Side-chain swaps in a minibinder against a DUF433 domain-containing protein

The target is a DUF433 domain-containing protein from the Terrabacteria group.

Target sequence: MPLPWIEKSQPEWNFLVSRPHKWRKQLYIKGTKIPASTVWSGTRTNKLTPEEAAENWDIPLKAVLEAIKYCEQNRDLLKMEALEERHLLEAAGIICEPEDSH

Starting binder: SRRRRIRQLRQMLNDLEKLIKTEREFAFGYYSASKDLIEDLIEELEEEEEEEEEDVREIKRLKKMLERNRKKLSQ

Predicted structure:
């Protein structure tokens, strides 16, 4: 079987694509490995206009607009995936103190 | 370019510092995305036969910023 494309187009999104991942199912900015939620969160925390966010990540303005719309439509998915990422980081944090080399 | 990627990652890590304080629950995903991108950059640099000293220094700085943010998330 041929390998699938790294990016898979979505019919309703011109600038968002899916990418293979073990557990993250949210869409990514087309042509990048940046999840839509990263753009959404960074834009809000810095209080950027969509135009400023486009410059910040070097992506089209329309990609920013789609990322914001997508994330607002999919808040439950984003919360579930953020929780999964938290669990993984907490497990790694416990491991970060497995050996005291003092 | 690699220099552009480093600039973007540095900005992402600065944003993460703010996000930890304002929307901590989403900061975990932001951290993970930043980590993945930095790991990709490191892997690419390690595959090169000649490494520029400036790139190595900047990547070390990114790794320190990433670790600092990880510790803030773990508190």
């Amino acid at each position: 079987m041929p390998l699938p494309w790294i990016e898979k187009s979505q019919p309703e999104w011109n600038f968002l694509v899916s990418r293979p991942h073990k557990w993250r199912k949210q869409l990514y900015i087309k042509g990048t490995k940046i999840p839509a939620s990263t753009v959404w969160s960074g834009t809000r925390t810095n209080k950027l206009t969509p135009e400023e966010a486009a410059e910040n990540w070097d992506i089209p303005l329309k990609a920013v607009l789609e990322a914001i719309k997508y994330c607002e439509q999919n808040r439950d998915l984003l919360k579930m995936e953020a929780l999964e990422e938290r669990h993984l980081l907490e497990a790694a944090g416990i491991i970060c103190e497995p050996e005291d080399s003092h | 370019s690699r220099r552009r990627r480093i600039r973007q990652l540095r900005q992402m890590l600065n944003d993460l510092e703010k996000l930890i304080k304002t929307e901590r629950e989403f900061a975990f995903g932001y951290y993970s995305a930043s980590k993945d991108l930095i790991e990709d950059l490191i892997e690419e640099l390690e595959e090169e036969e000649e490494e520029e000293e400036e790139d190595v220094r900047e990547i070390k700085r990114l790794k320190k910023m990433l670790e600092r943010n990880r510790k803030k998330l773990s508190q």

All structures and all changes in binding described here are computed predictions, not measurements.

Design 1. The starting binder, the first reference, receives L19→K in helix 1 and F28→K and G29→K in helix 2. L19 rests on target S41, F28 lies against target E85, R86 and L89, and G29 grazes target E85. Predicted affinity is far lower. No reliable bound arrangement emerges, perhaps because three added positive charges are poor substitutes for uncharged packing, particularly beside an arginine.

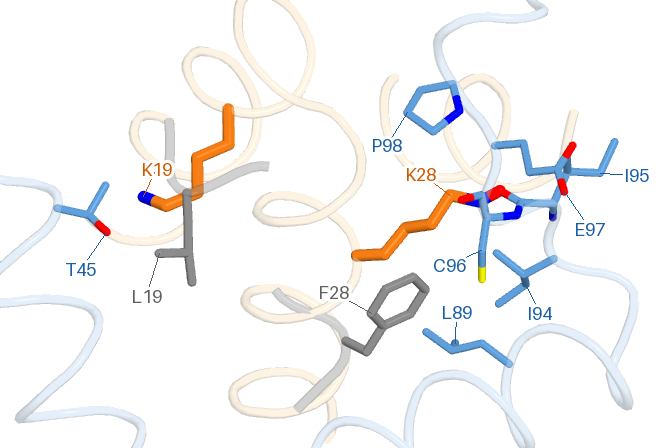
F28→K and L19→K with target T45, L89 and I94; old side chains are gray, new ones orange and target residues blue. In every panel, a dashed line is a polar contact in that particular model; the text goes by what most predictions agree on, which may be fewer bonds.

Design 2. F28→Y alters the ring lying on target E85, R86 and L89, while S32→G removes a hydroxyl that hydrogen-bonds to target R24 and E85. The design comes out ahead in the prediction and becomes the reference. Y28 packs only against target R86, and G32 makes little contact. These reduced contacts do not explain the gain.

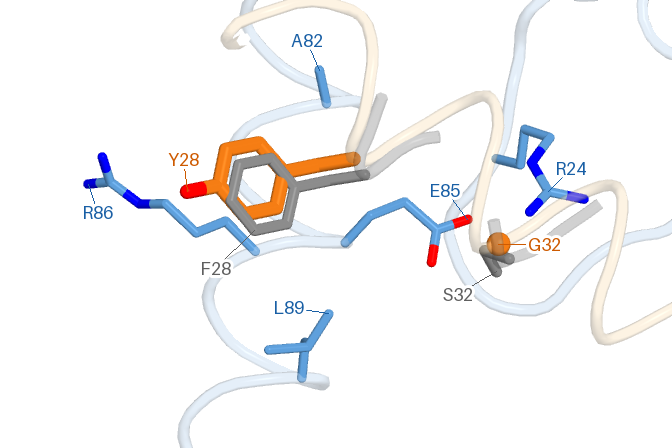
F28→Y and S32→G with target R24, E85, R86 and L89.

Design 3. D15→N neutralizes a helix 1 residue that touches target T45 and hydrogen-bonds to target N46; I59→V, in helix 3, lies off the interface. The pair is predicted to be harmful. N15 keeps both partners and V59 has none, so the cost may lie in the lost charge or in the binder's own packing.

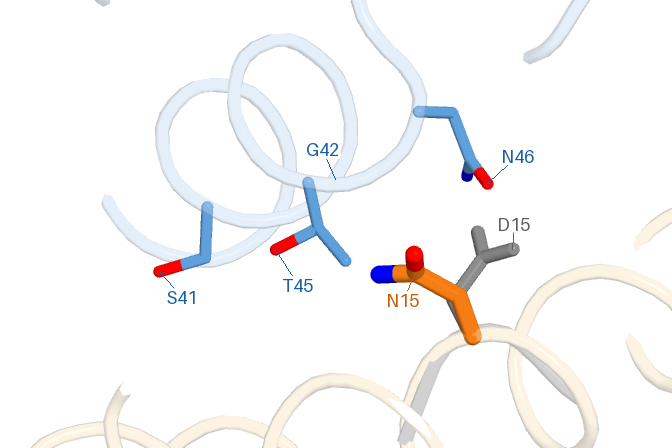
D15→N with target T45 and N46.

Design 4. The swaps are L19→I, at the contact with target S41, and R70→H, where helix 3 meets target L89. Predicted affinity is much lower. Both new residues only skim the target, and binder D36 loses its salt bridge to target R24. Isoleucine's branching near the backbone and histidine's shorter reach may each loosen the fit.

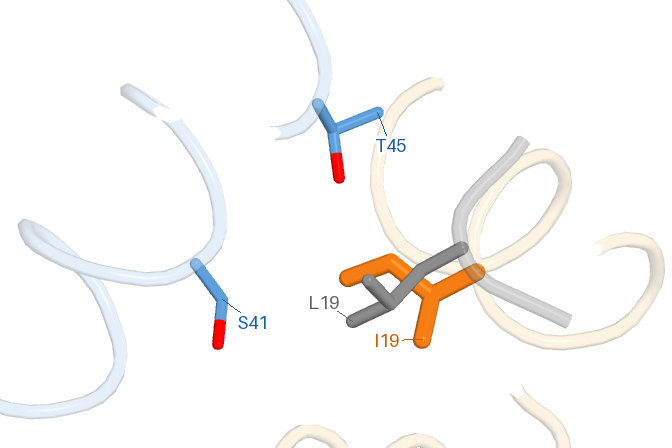
L19→I with target S41 and T45.

Design 5. Helix 1 takes Q11→S, M12→F and D15→N. Q11 brushes target N56, M12 brushes target T38 and W57, and D15 engages target T45 and N46. The design falls far behind in the prediction. F12 settles against target N56 and W57, but S11 has no lasting contact and binder K18 loses its hydrogen bond to target N46. The added ring apparently cannot offset weaker polar contacts.

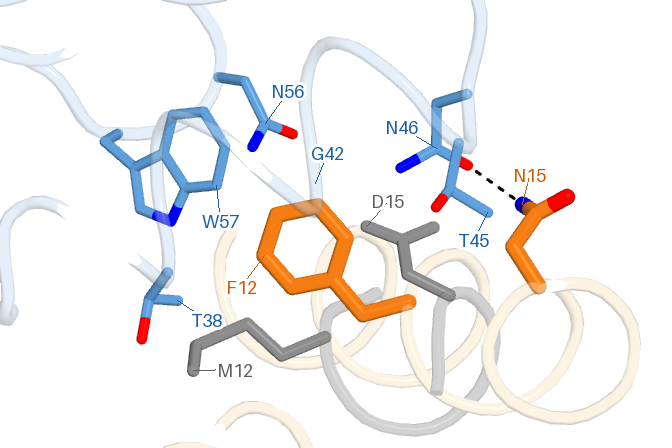
D15→N and M12→F with target N46, N56 and W57.

Design 6. D15→N, facing target T45 and N46, is combined with G29→P and Y30→V. G29 grazes target A82 and E85, and Y30 covers target T38, S41 and G42. Together the swaps are predicted to be harmless but no help, and the reference stays. P29 rests on target A82, V30 keeps target T38, and N15 loses the hydrogen bond. Gains and losses may cancel.

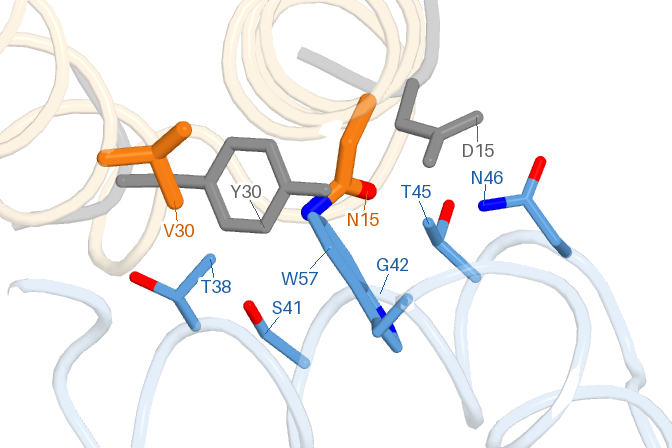
Y30→V and D15→N with target T38, G42 and N46.

Design 7. G32→Q and S74→L enlarge two residues in light contact, the first with target R24 and E85, the second with target L89 and E97. Predicted affinity is essentially unchanged, and neither swap is kept. Q32 meets target E85 and L74 meets target L89 and E90, but losing the bridge from binder D36 to target R24 may offset this packing.

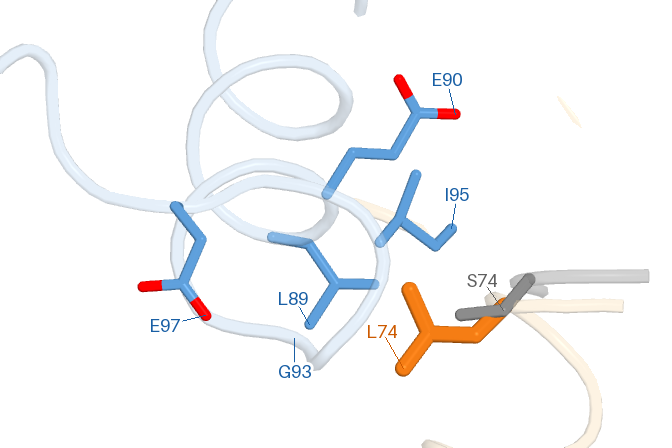
S74→L with target L89, E90 and E97.

Design 8. E23→D and E25→D shorten two acids, and L73→Q makes a helix 3 residue polar. E23, in a loop, pairs with target R44, E25 skims target K79 and A82, and L73 leans on target L89. The design comes out behind in the prediction. D23 keeps its salt bridge and D25 adds one to target K79, whereas Q73 disengages. An exposed ion pair may not repay the loss of leucine's packing, against the target or within the binder.

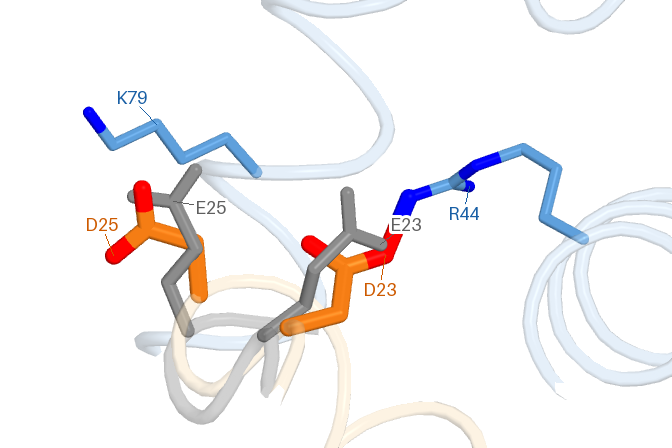
E25→D and E23→D with target R44 and K79.

Design 9. This design carries R4→Y, D15→Q and A33→N. R4 forms a salt bridge with target D58, D15 hydrogen-bonds to target N46, and A33 sits on target P35. The set is predicted to be very harmful. Y4 hydrogen-bonds to the backbone of target E55 and N33 to target T38, but the original bridge and bond are gone, and binder R70 and L73 leave target L89. Lost charge pairing or added bulk could be responsible.

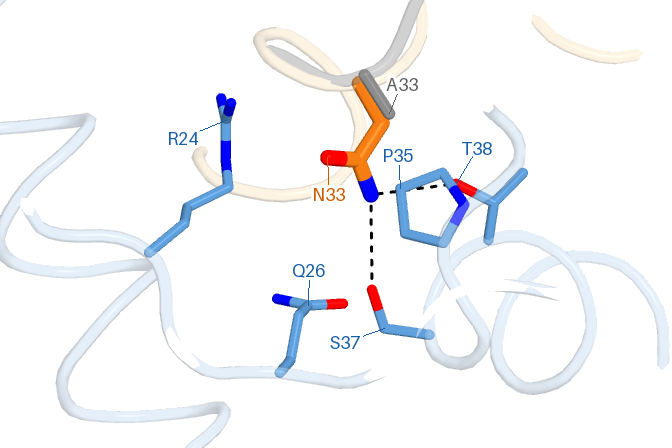
A33→N with target P35, S37 and T38.

Design 10. A33→Q and R70→M change residues resting on target P35 and L89, respectively. Predicted affinity is far lower. Q33 adds hydrogen bonds to target S37 and T38, and M70 shifts to target I94, while binder Y30 and L73 lose contact with target G42 and L89, respectively. As in design 9, a larger residue at position 33 may displace the binder despite new hydrogen bonds.

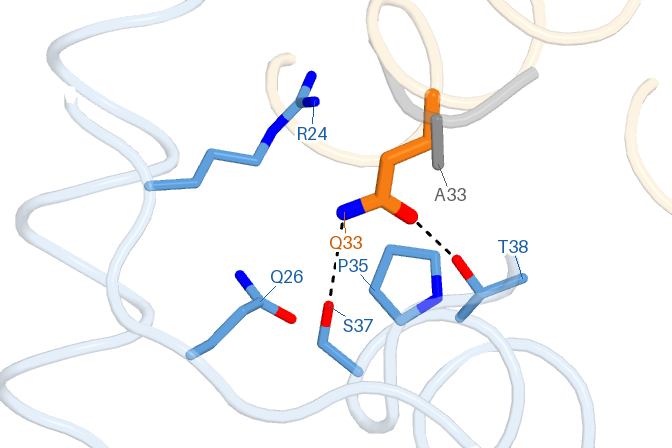
A33→Q with target P35, S37 and T38.

Design 11. F26→P replaces the helix 2 ring nestled among target W40, L78 and K79, and L73→Y enlarges a contact with target L89. The prediction puts this design far behind. It has no dependable placement on the target, plausibly because proline cannot cover the ring's hydrophobic site, although the tyrosine may contribute.

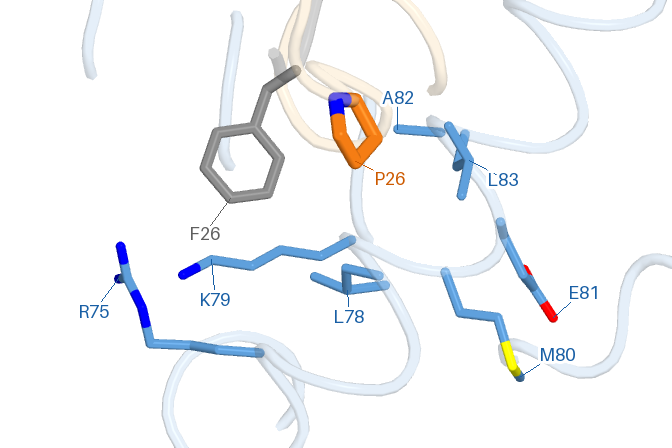
F26→P, overlaid on the reference pose, with target L78, K79 and A82.

Design 12. The swaps are Q11→M, L19→A and F26→Q. Q11 grazes target N56, L19 touches target S41, and F26 lies against target W40, L78 and K79. Predicted affinity is lower. M11 gains packing on target N56 and W57, but A19 loses contact and Q26 instead hydrogen-bonds to target T45. Giving up two hydrophobic contacts probably outweighs the gain.

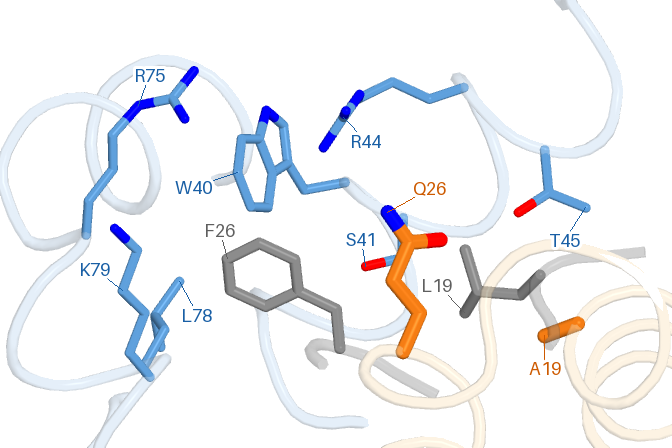
F26→Q and L19→A with target W40, S41, T45 and L78.

Design 13. Helix 2 takes F26→L, Y28→E and D36→L. F26 occupies the site around target W40, Y28 lies along target R86, and D36 pairs with target R24. The combination is predicted to be strongly harmful. The modelled complex is too uncertain to assign contacts, though removing two rings and a salt bridge is a plausible cause.

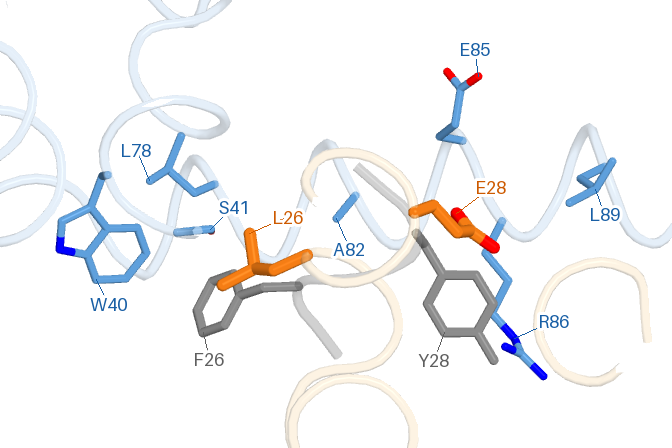
F26→L and Y28→E with target W40, L78, E85 and R86.

Design 14. Q11→R, D15→Q and Y30→R alter a light contact with target N56, a hydrogen bond to target N46 and packing across target T38, S41 and G42. Predicted affinity is much lower. No clear binding mode results; the added positive charge may be unwelcome on a face that includes target K33 and R44.

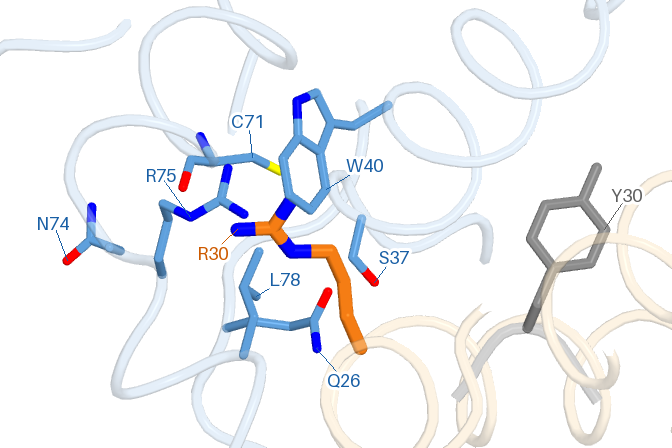
Y30→R, overlaid on the reference pose, with target S37, W40 and L78.

Design 15. M12→E, E25→S and L73→S are made together. M12 skims target T38 and W57, E25 skims target K79 and A82, and L73 rests on target L89. The design comes out far behind in the prediction. Its position on the target is unresolved, possibly because polar replacements for methionine and leucine weaken the interface or the helical bundle.

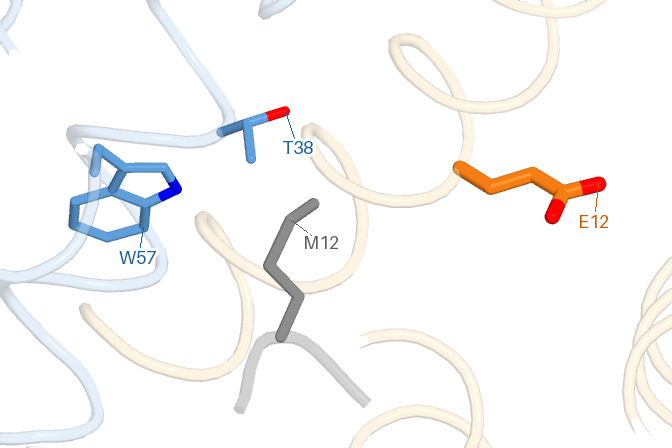
M12→E, overlaid on the reference pose, with target T38 and W57.

Design 16. E25→R reverses a charge near target K79, while Y31→F and L73→M change two residues touching target L89. The swaps are predicted to be very harmful. No trustworthy complex is obtained. Repulsion between binder R25 and target K79 is one possible reason, but the two conservative swaps cannot be excluded.

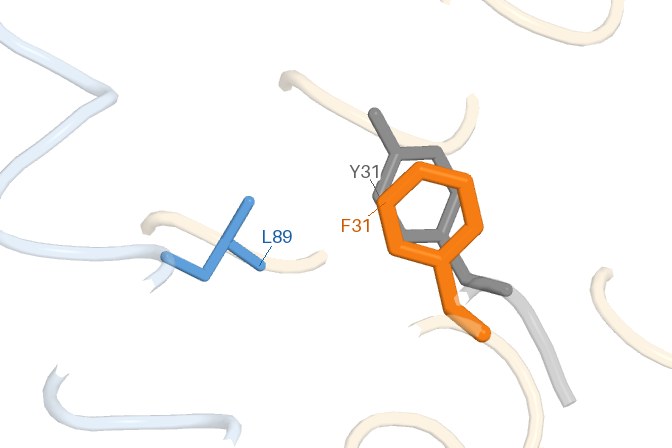
Y31→F with target L89.

Design 17. The reference, still design 2, receives G29→P, D36→E and I59→V. G29 grazes target A82 and E85, D36 bridges to target R24, and I59 has no target partner. Predicted affinity is higher, and this design becomes the reference. E36 keeps the bridge and adds a hydrogen bond to target H21, while binder P29 and F26 both rest on target A82. The longer acid and the new nonpolar packing may both help.

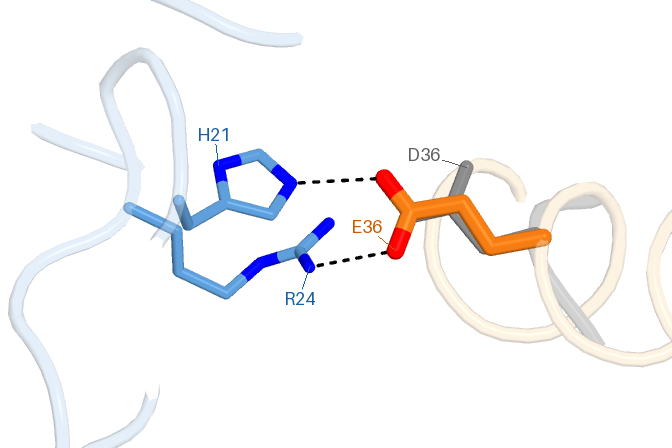
D36→E with target H21 and R24.

Design 18. Y30→V trims the side chain covering target T38, S41 and G42, and E48→D and E52→D shorten loop residues outside the interface. The set is predicted to be helpful and is kept. V30 retains only target T38, and binder L73 leaves target L89. Binder R4 and R7 gain a backbone hydrogen bond and a salt bridge, respectively, with target D58, and binder Q8 reaches target I34. The same gains appear in designs 6 and 12, suggesting that less bulk at the interface lets helix 1 settle closer.

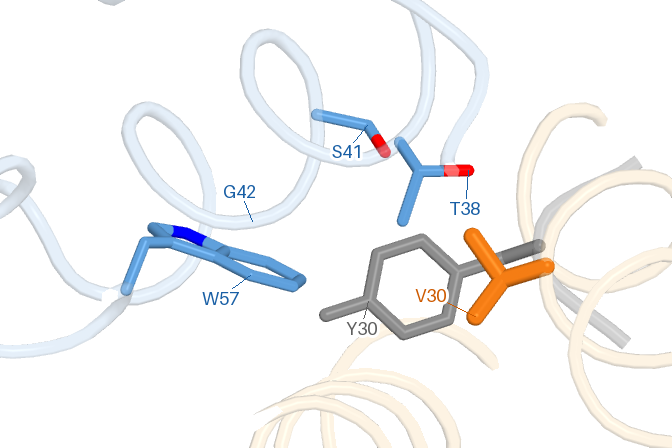
Y30→V with target T38, S41, G42 and W57.

Design 18 is the best overall, with far higher predicted affinity than the starting binder. It carries F28→Y, G29→P, Y30→V, S32→G, D36→E, E48→D, E52→D and I59→V.

Final binder: SRRRRIRQLRQMLNDLEKLIKTEREFAYPVYGASKELIEDLIEELEEDEEEDEEDVREVKRLKKMLERNRKKLSQ

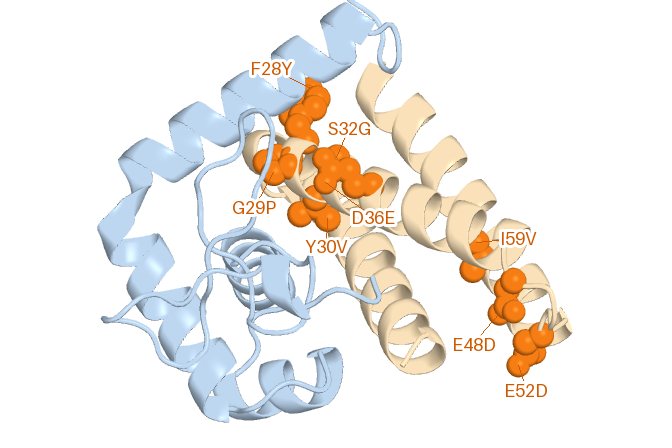
The final complex, with the target pale blue, the binder pale orange and side chains that differ from the start as orange spheres.

The predictions favor a binder whose helix 2 combines aromatic anchors with compact neighbors. F26 lies on target W40, L78 and A82, Y28 on target E85, R86 and I95, and Y31 on target L89 and I94. The smaller P29, V30 and A33 fit against target A82, T38 and P35, respectively. Helix 1 adds nonpolar packing through M12, on target I34, T38 and W57, and L19, on target S41 and T45.

Around this core, they favor complementary charges: binder R4 and R7 against target D58, and binder E23, E36 and D40 against target R44, R24 and K33, respectively. Binder D15 and K18 supply hydrogen bonds to target N46.

They disfavor designs that replace binder L19, F26 or L73, enlarge A33, or put charges at positions 12, 28 or 30, and no design with an amide at position 15 comes out ahead. Extra hydrogen bonds or salt bridges do not reliably raise predicted affinity when packing is lost elsewhere. Because every design combines swaps, these preferences for individual positions remain inferences.